Mutating a nanobody against ribosomal RNA large subunit methyltransferase J

The target was ribosomal RNA large subunit methyltransferase J from Bacteriovoracales.

Target sequence: MERLDKLLVDRGLVDTRSKAQQLIEEGVVLVDGIVVSKASLRTDSEDIVVNKKNIYVGRGAHKIEGALEDFQVDPAGMIVADVGASTGGFTEFVLEKGASKVFAIDVGHDQLAPKLREDDRVVNMEGTNIRELDSMNGTCDLAVVDLSFISLKLVLENILALLKDSGEAIVLIKPQFEVGKKNLNKQGVCKDQKVIEDTILDLYRWSNTMNYFIKGFSFCHIKGKTGNQEYFFHYDRKLSTHGITEMDLLNILENGQ

Starting nanobody, numbered sequentially along the chain: DVQLVESGGGLVQAGGSLRLSCAASGFTVSSYNMYWGRQAPGKGREWVSFIDNEINITAYASSVKGRFTISRDNAKNTLYLQMNNLKPEDTALYYCAKQGSKGDSGDGYSWGQGTQVTVSS

All structures here were computed, and the binding outcomes drawn from them are predictions rather than measurements.

The first design gave the nanobody isoleucine in place of Thr58, serine in place of Ala59, arginine in place of Gly100 and asparagine in place of Asp107. Predicted affinity was far lower, so the starting nanobody remained the parent sequence. In CDR2, Ala59 had rested against target Met136, a nonpolar partner that may suit serine poorly, while the other three had only grazed the target. The mutant could not be placed reliably, and no single mutation could be blamed.

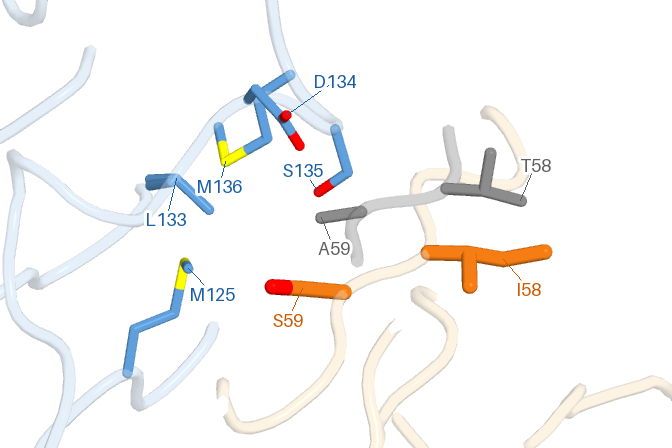
Serine in place of Ala59 and isoleucine in place of Thr58, with old side chains gray, new ones orange and target residues, including Met136, blue. These views use one predicted model apiece and draw its polar contacts as dashes; the description keeps to bonds found in a majority of the models.

The next design had asparagine in place of Tyr35, histidine in place of Ala59, lysine in place of Gln99 and asparagine in place of Lys102. It ranked far lower and was dropped. Tyr35 in CDR1 had packed against target Val123 and hydrogen-bonded to the backbone of Asn124, while Gln99 in CDR3 had bonded to the target backbone at Arg117 and Val122. Side chains of different reach may have broken these bonds, though the new arrangement was uncertain.

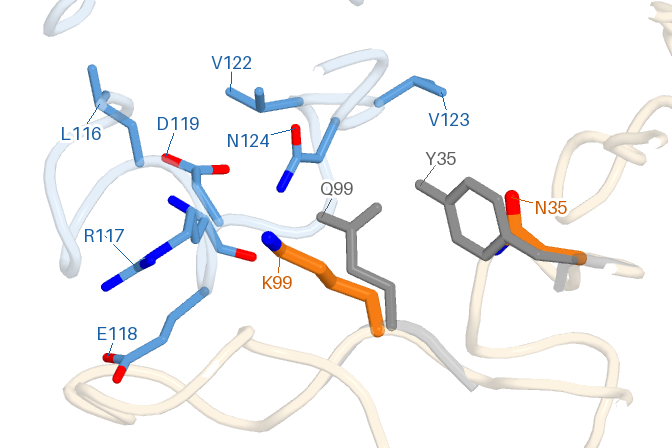
Lysine in place of Gln99 and asparagine in place of Tyr35, overlaid on the parent's pose beside target Arg117, Val122 and Asn124.

Leucine in place of Asn33, in CDR1, was predicted to bind more weakly and was not kept. The asparagine had hydrogen-bonded to the backbone of target Val122. No dependable complex emerged, but leucine's side chain, though similar in size, cannot make that bond.

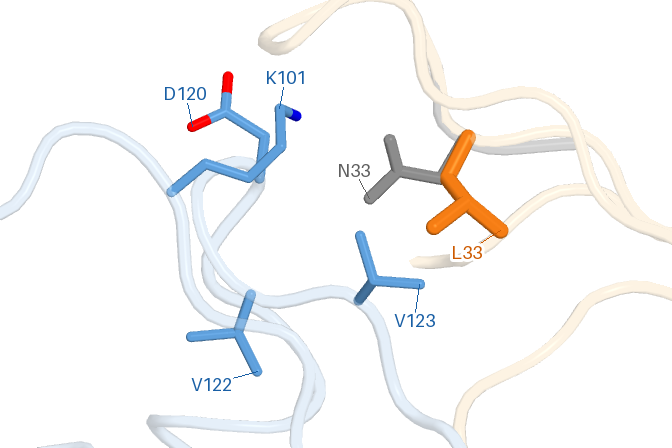
Leucine in place of Asn33, overlaid on the parent's pose near target Val122 and Val123.

With phenylalanine in place of Ile57, predicted affinity was much lower, and the parent sequence stood. This CDR2 isoleucine had nestled against target Phe103 and Thr139. A rigid ring may have been too bulky there, although the model was too uncertain to show it.

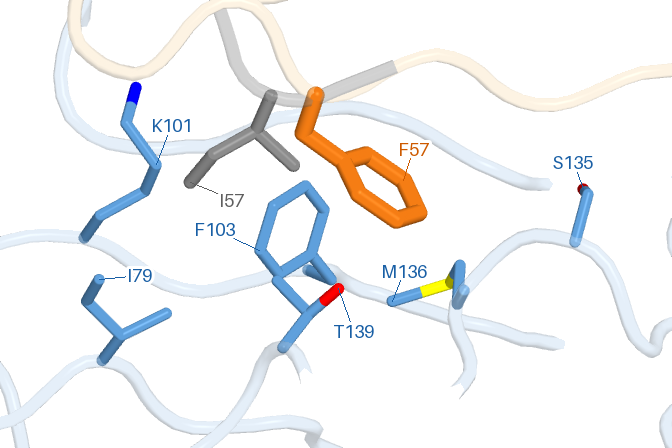
Phenylalanine in place of Ile57, with target Ile79, Phe103 and Thr139.

Asparagine in place of Ser101 left predicted affinity about the same and was not adopted. The CDR3 serine had merely brushed target Glu118, and asparagine found no lasting partner, so little seemed to be at stake.

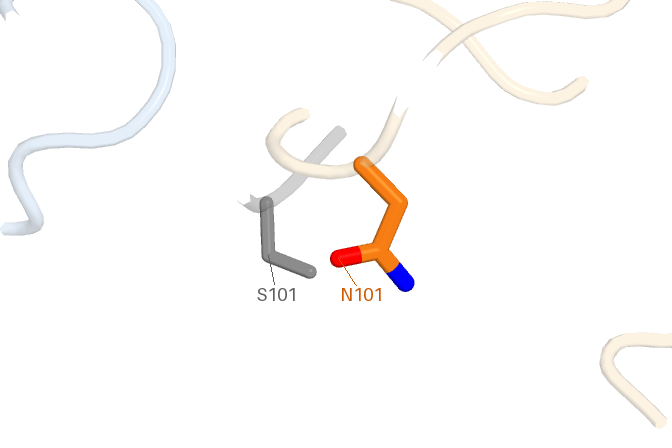
Asparagine in place of Ser101, with the parent overlaid on the new pose and no target residue close enough to draw.

A design with valine in place of Ile55 ranked level with the parent sequence, which was retained. This CDR2 isoleucine had scarcely reached target Ile79, and the shorter valine made no consistent contact. Elsewhere, nanobody Tyr109 stopped packing against target Asn124, at no evident cost.

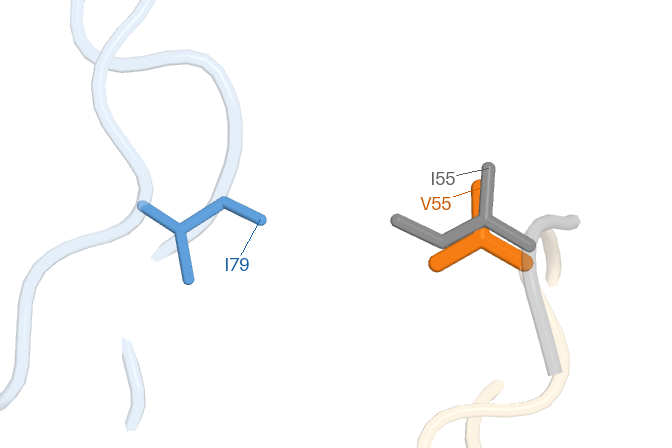
Valine in place of Ile55, near target Ile79.

Arginine in place of Asn33, histidine in place of Gly100, tyrosine in place of Lys102 and serine in place of Tyr109 were together predicted to bind worse, and were discarded. They replaced both the partner of target Val122 and the CDR3 tyrosine that had packed against and hydrogen-bonded to target Asn124. Either loss could have mattered, but the new contacts could not be established.

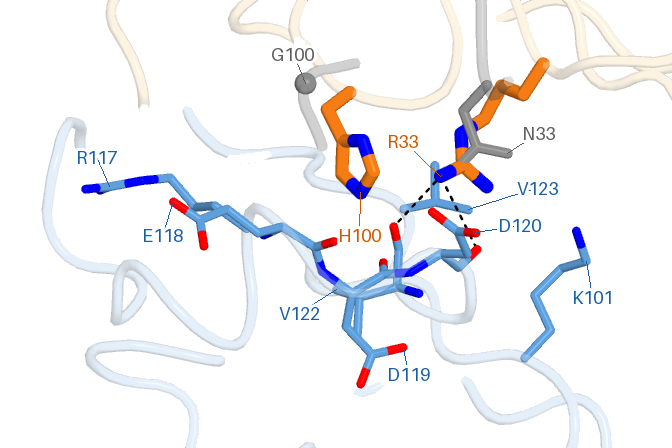
Arginine in place of Asn33 and histidine in place of Gly100, with target Arg117, Glu118 and Val122.

Pairing aspartate in place of Asn53 with serine in place of Gly106 was predicted to destabilize the complex, so neither was kept. Asn53 in CDR2 had hydrogen-bonded to target Lys101, and the backbone of Gly106 in CDR3 to target Arg117. Aspartate might seem a good match for lysine, but serine may have restricted a loop shape that glycine allowed. Without a trustworthy structure, the cause stayed open.

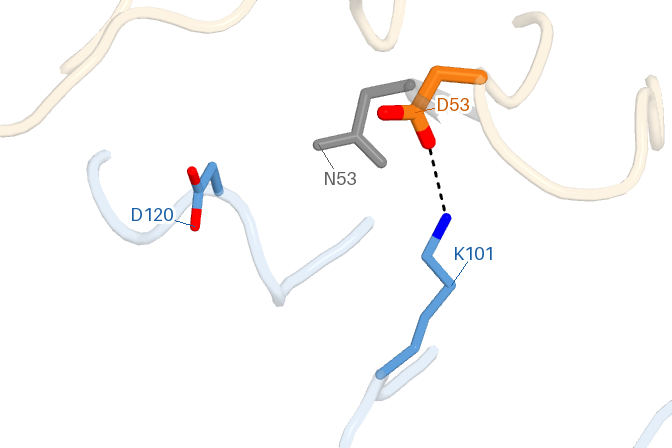
Aspartate in place of Asn53, near target Lys101 and Asp120.

Histidine in place of Gly103 made little difference to predicted binding, and the parent sequence stayed. This CDR3 glycine had only skimmed target Glu118, and the histidine held no stable contact, as would fit a position at the rim.

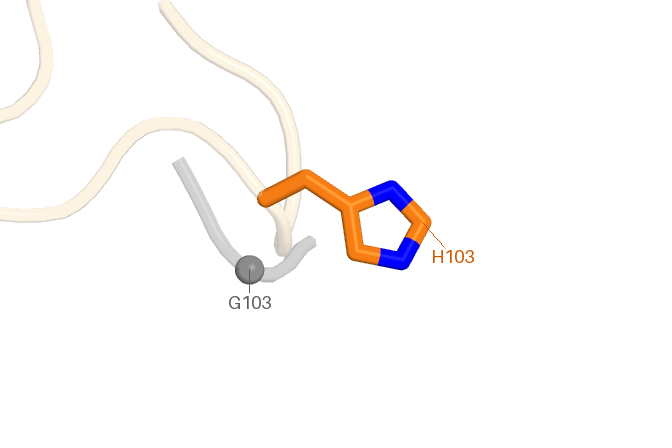
Histidine in place of Gly103, with no target residue in drawing range.

Another design combined proline in place of Asp52, glutamine in place of Asn53, alanine in place of Gly100 and glycine in place of Ser101. It ranked lower and was set aside. Asp52 and Asn53 had held target Lys101 through a salt bridge and a hydrogen bond. Proline has no charge to offer, a plausible cause, although the mutant's placement was unclear.

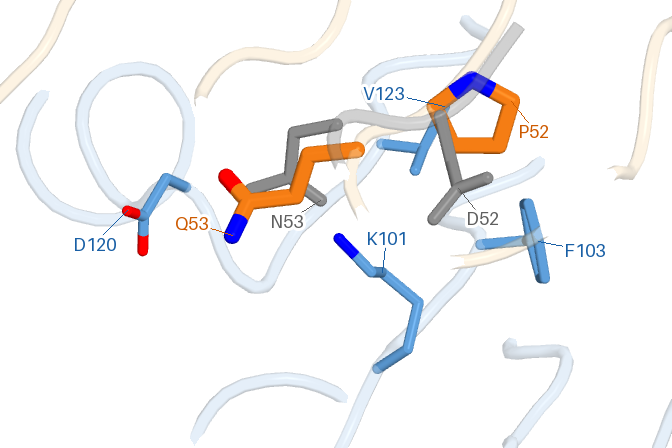
Glutamine in place of Asn53 and proline in place of Asp52, with target Lys101 and Phe103.

Histidine in place of Tyr32 was predicted to bind more tightly, and this design became the parent sequence. Neither residue at this CDR1 position touched the target consistently, so the contacts did not explain the gain.

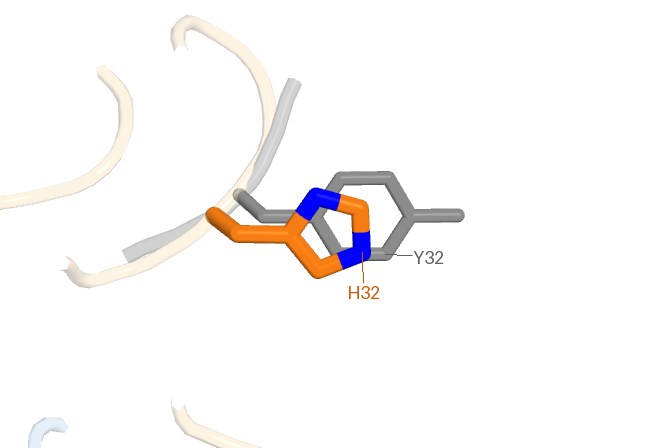
Histidine in place of Tyr32, with no target residue near enough to show.

Next came isoleucine in place of Ser31, asparagine in place of Asp52, glutamine in place of Glu54 and asparagine in place of Asp107. Predicted affinity was far lower, and all were rejected. The complex could not be modeled with confidence, but two negative charges near target Lys101 were gone, including the salt-bridging Asp52. This again suggested, without isolating it, a role for that charge pair.

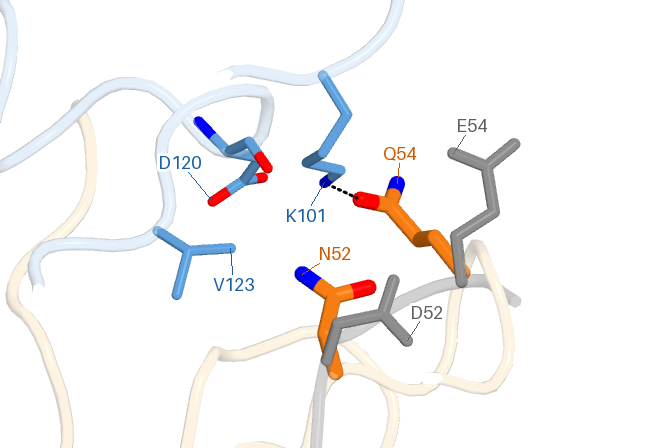
Asparagine in place of Asp52 and glutamine in place of Glu54, near target Lys101 and Asp120.

Lysine in place of Ser101 and phenylalanine in place of Tyr109 were predicted to stabilize the complex, and both entered the parent sequence. The serine, which by then leaned on target Glu118, gave way to a lysine that formed a salt bridge with target Asp120. Phenylalanine kept the ring against target Asn124 but lost the hydrogen bond to its backbone, suggesting the hydroxyl was dispensable. Nanobody Asp52 also lost its packing against target Lys101.

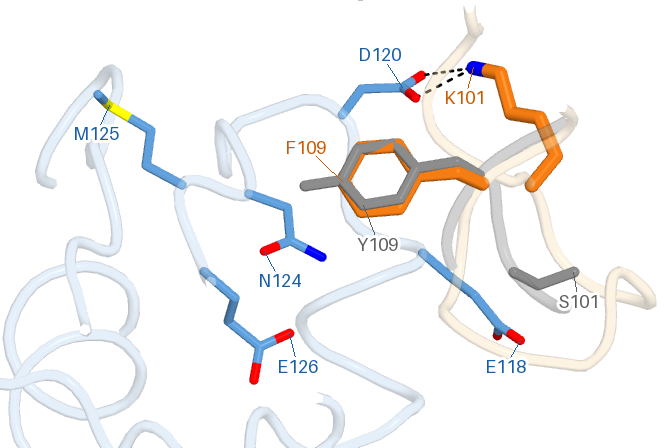
Phenylalanine in place of Tyr109 and lysine in place of Ser101, with target Glu118, Asp120 and Asn124.

Tyrosine in place of His32 together with tyrosine in place of Phe109 ranked far lower, leaving the parent sequence unchanged. Position 32 still lacked a regular partner, while Tyr109 lay against target Arg117 and Asn124 and hydrogen-bonded to the latter. Nanobody Trp47 and Lys102 gained contacts, but Asn33 and Gln99 lost their packing against target Val123 and Asn124, respectively. The added hydrogen bonding was evidently no guarantee of improvement, though the two reversions could not be separated.

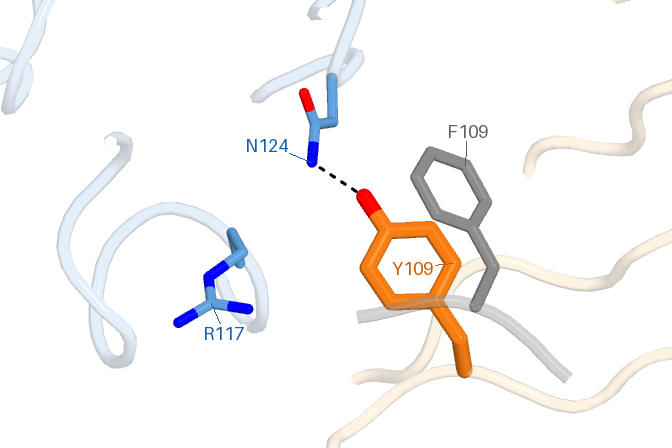
Tyrosine in place of Phe109, beside target Arg117 and Asn124.

With tryptophan in place of Thr58 and asparagine in place of Phe109, the nanobody was predicted to bind much worse, and neither was carried forward. Thr58 had lightly touched target Met136 and Asn137. Added bulk there, or loss of the ring against target Asn124, may have been responsible, but no reliable binding mode was found.

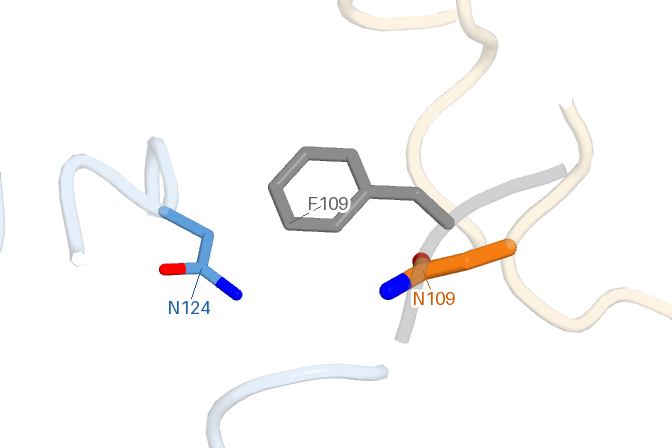
Asparagine in place of Phe109, overlaid on the parent's pose next to target Asn124.

Aspartate in place of Glu54 and asparagine in place of the nanobody's Lys101 ranked about the same, so the parent sequence was kept. Either acid at position 54 only grazed target Lys101. The salt bridge to target Asp120 vanished without apparent penalty, hinting that Phe109 had contributed more than the lysine to their joint gain.

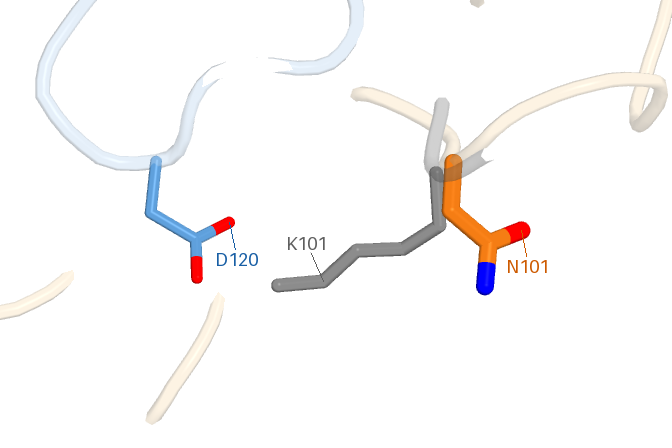
Asparagine in place of nanobody Lys101, near target Asp120.

A further design carried leucine in place of Val29, leucine in place of Phe50, phenylalanine in place of Ile55 and asparagine in place of nanobody Lys101. Its predicted affinity was far higher, and it became the parent sequence. Where Ile55 had hardly reached target Ile79, the larger Phe55 lay against Ile79, Ser100 and Lys101. Also in CDR2, Leu50 kept contact with target Val123 and Met125 but gave up Phe103 and Met136. Position 29 had no persistent contact before or after, and Asn101 traded the salt bridge for a glancing touch on target Glu118. Elsewhere, nanobody Asn33 gained a hydrogen bond to the backbone of target Asp120, while Trp47 and Asp52 gained packing against target Met125 and Lys101, respectively. Redistributing bulk across CDR2 plausibly improved the fit, but none of these mutations was tested alone on this parent.

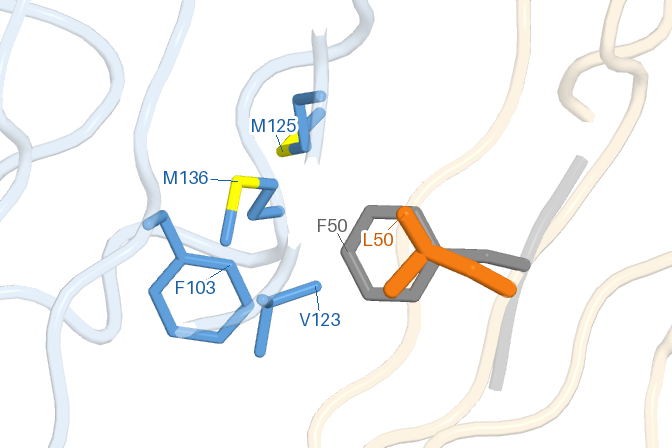
Leucine in place of Phe50, with target Phe103, Val123, Met125 and Met136.

That design was the best overall and was predicted to bind far better than the start, from which it differed by Leu29, His32, Leu50, Phe55, Asn101 and Phe109.

Final sequence: DVQLVESGGGLVQAGGSLRLSCAASGFTLSSHNMYWGRQAPGKGREWVSLIDNEFNITAYASSVKGRFTISRDNAKNTLYLQMNNLKPEDTALYYCAKQGNKGDSGDGFSWGQGTQVTVSS

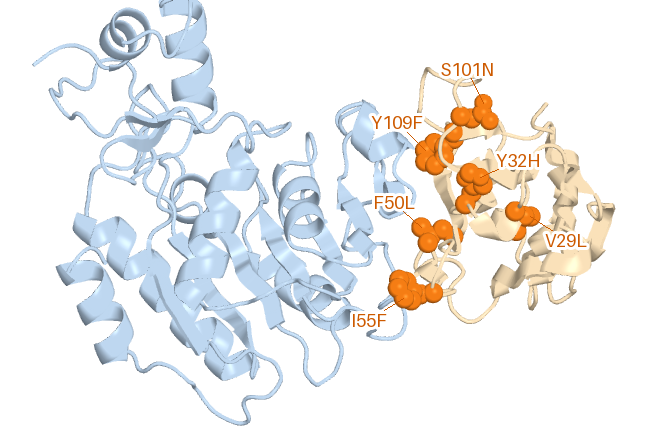
The final complex, with the target pale blue, the nanobody pale orange and side chains that differ from the start as orange spheres.

The predictions favored a binder that covered target Ile79, Phe103, Val123, Met125 and Met136 with well-sized nonpolar side chains: Leu50, Phe55, Ile57 and Ala59. They also favored hydrogen bonds from nanobody Asn33, Tyr35 and Gln99 to the target backbone, an acidic Asp52 and polar Asn53 facing target Lys101, and phenylalanine at 109 against target Asn124. Framework Trp47, Tyr60, Ser62 and Lys65 engaged the target around Glu132, Leu133 and Asp134 but were never varied. Nanobody His32 was preferred for reasons the contacts left unexplained, while positions 101 and 103 tolerated change. The predictions argued against leucine at 33 and phenylalanine at 57 and, less directly because the mutations came in groups, against removing the charge at 52, the hydrogen-bonding residues at 35 and 99, or the ring at 109.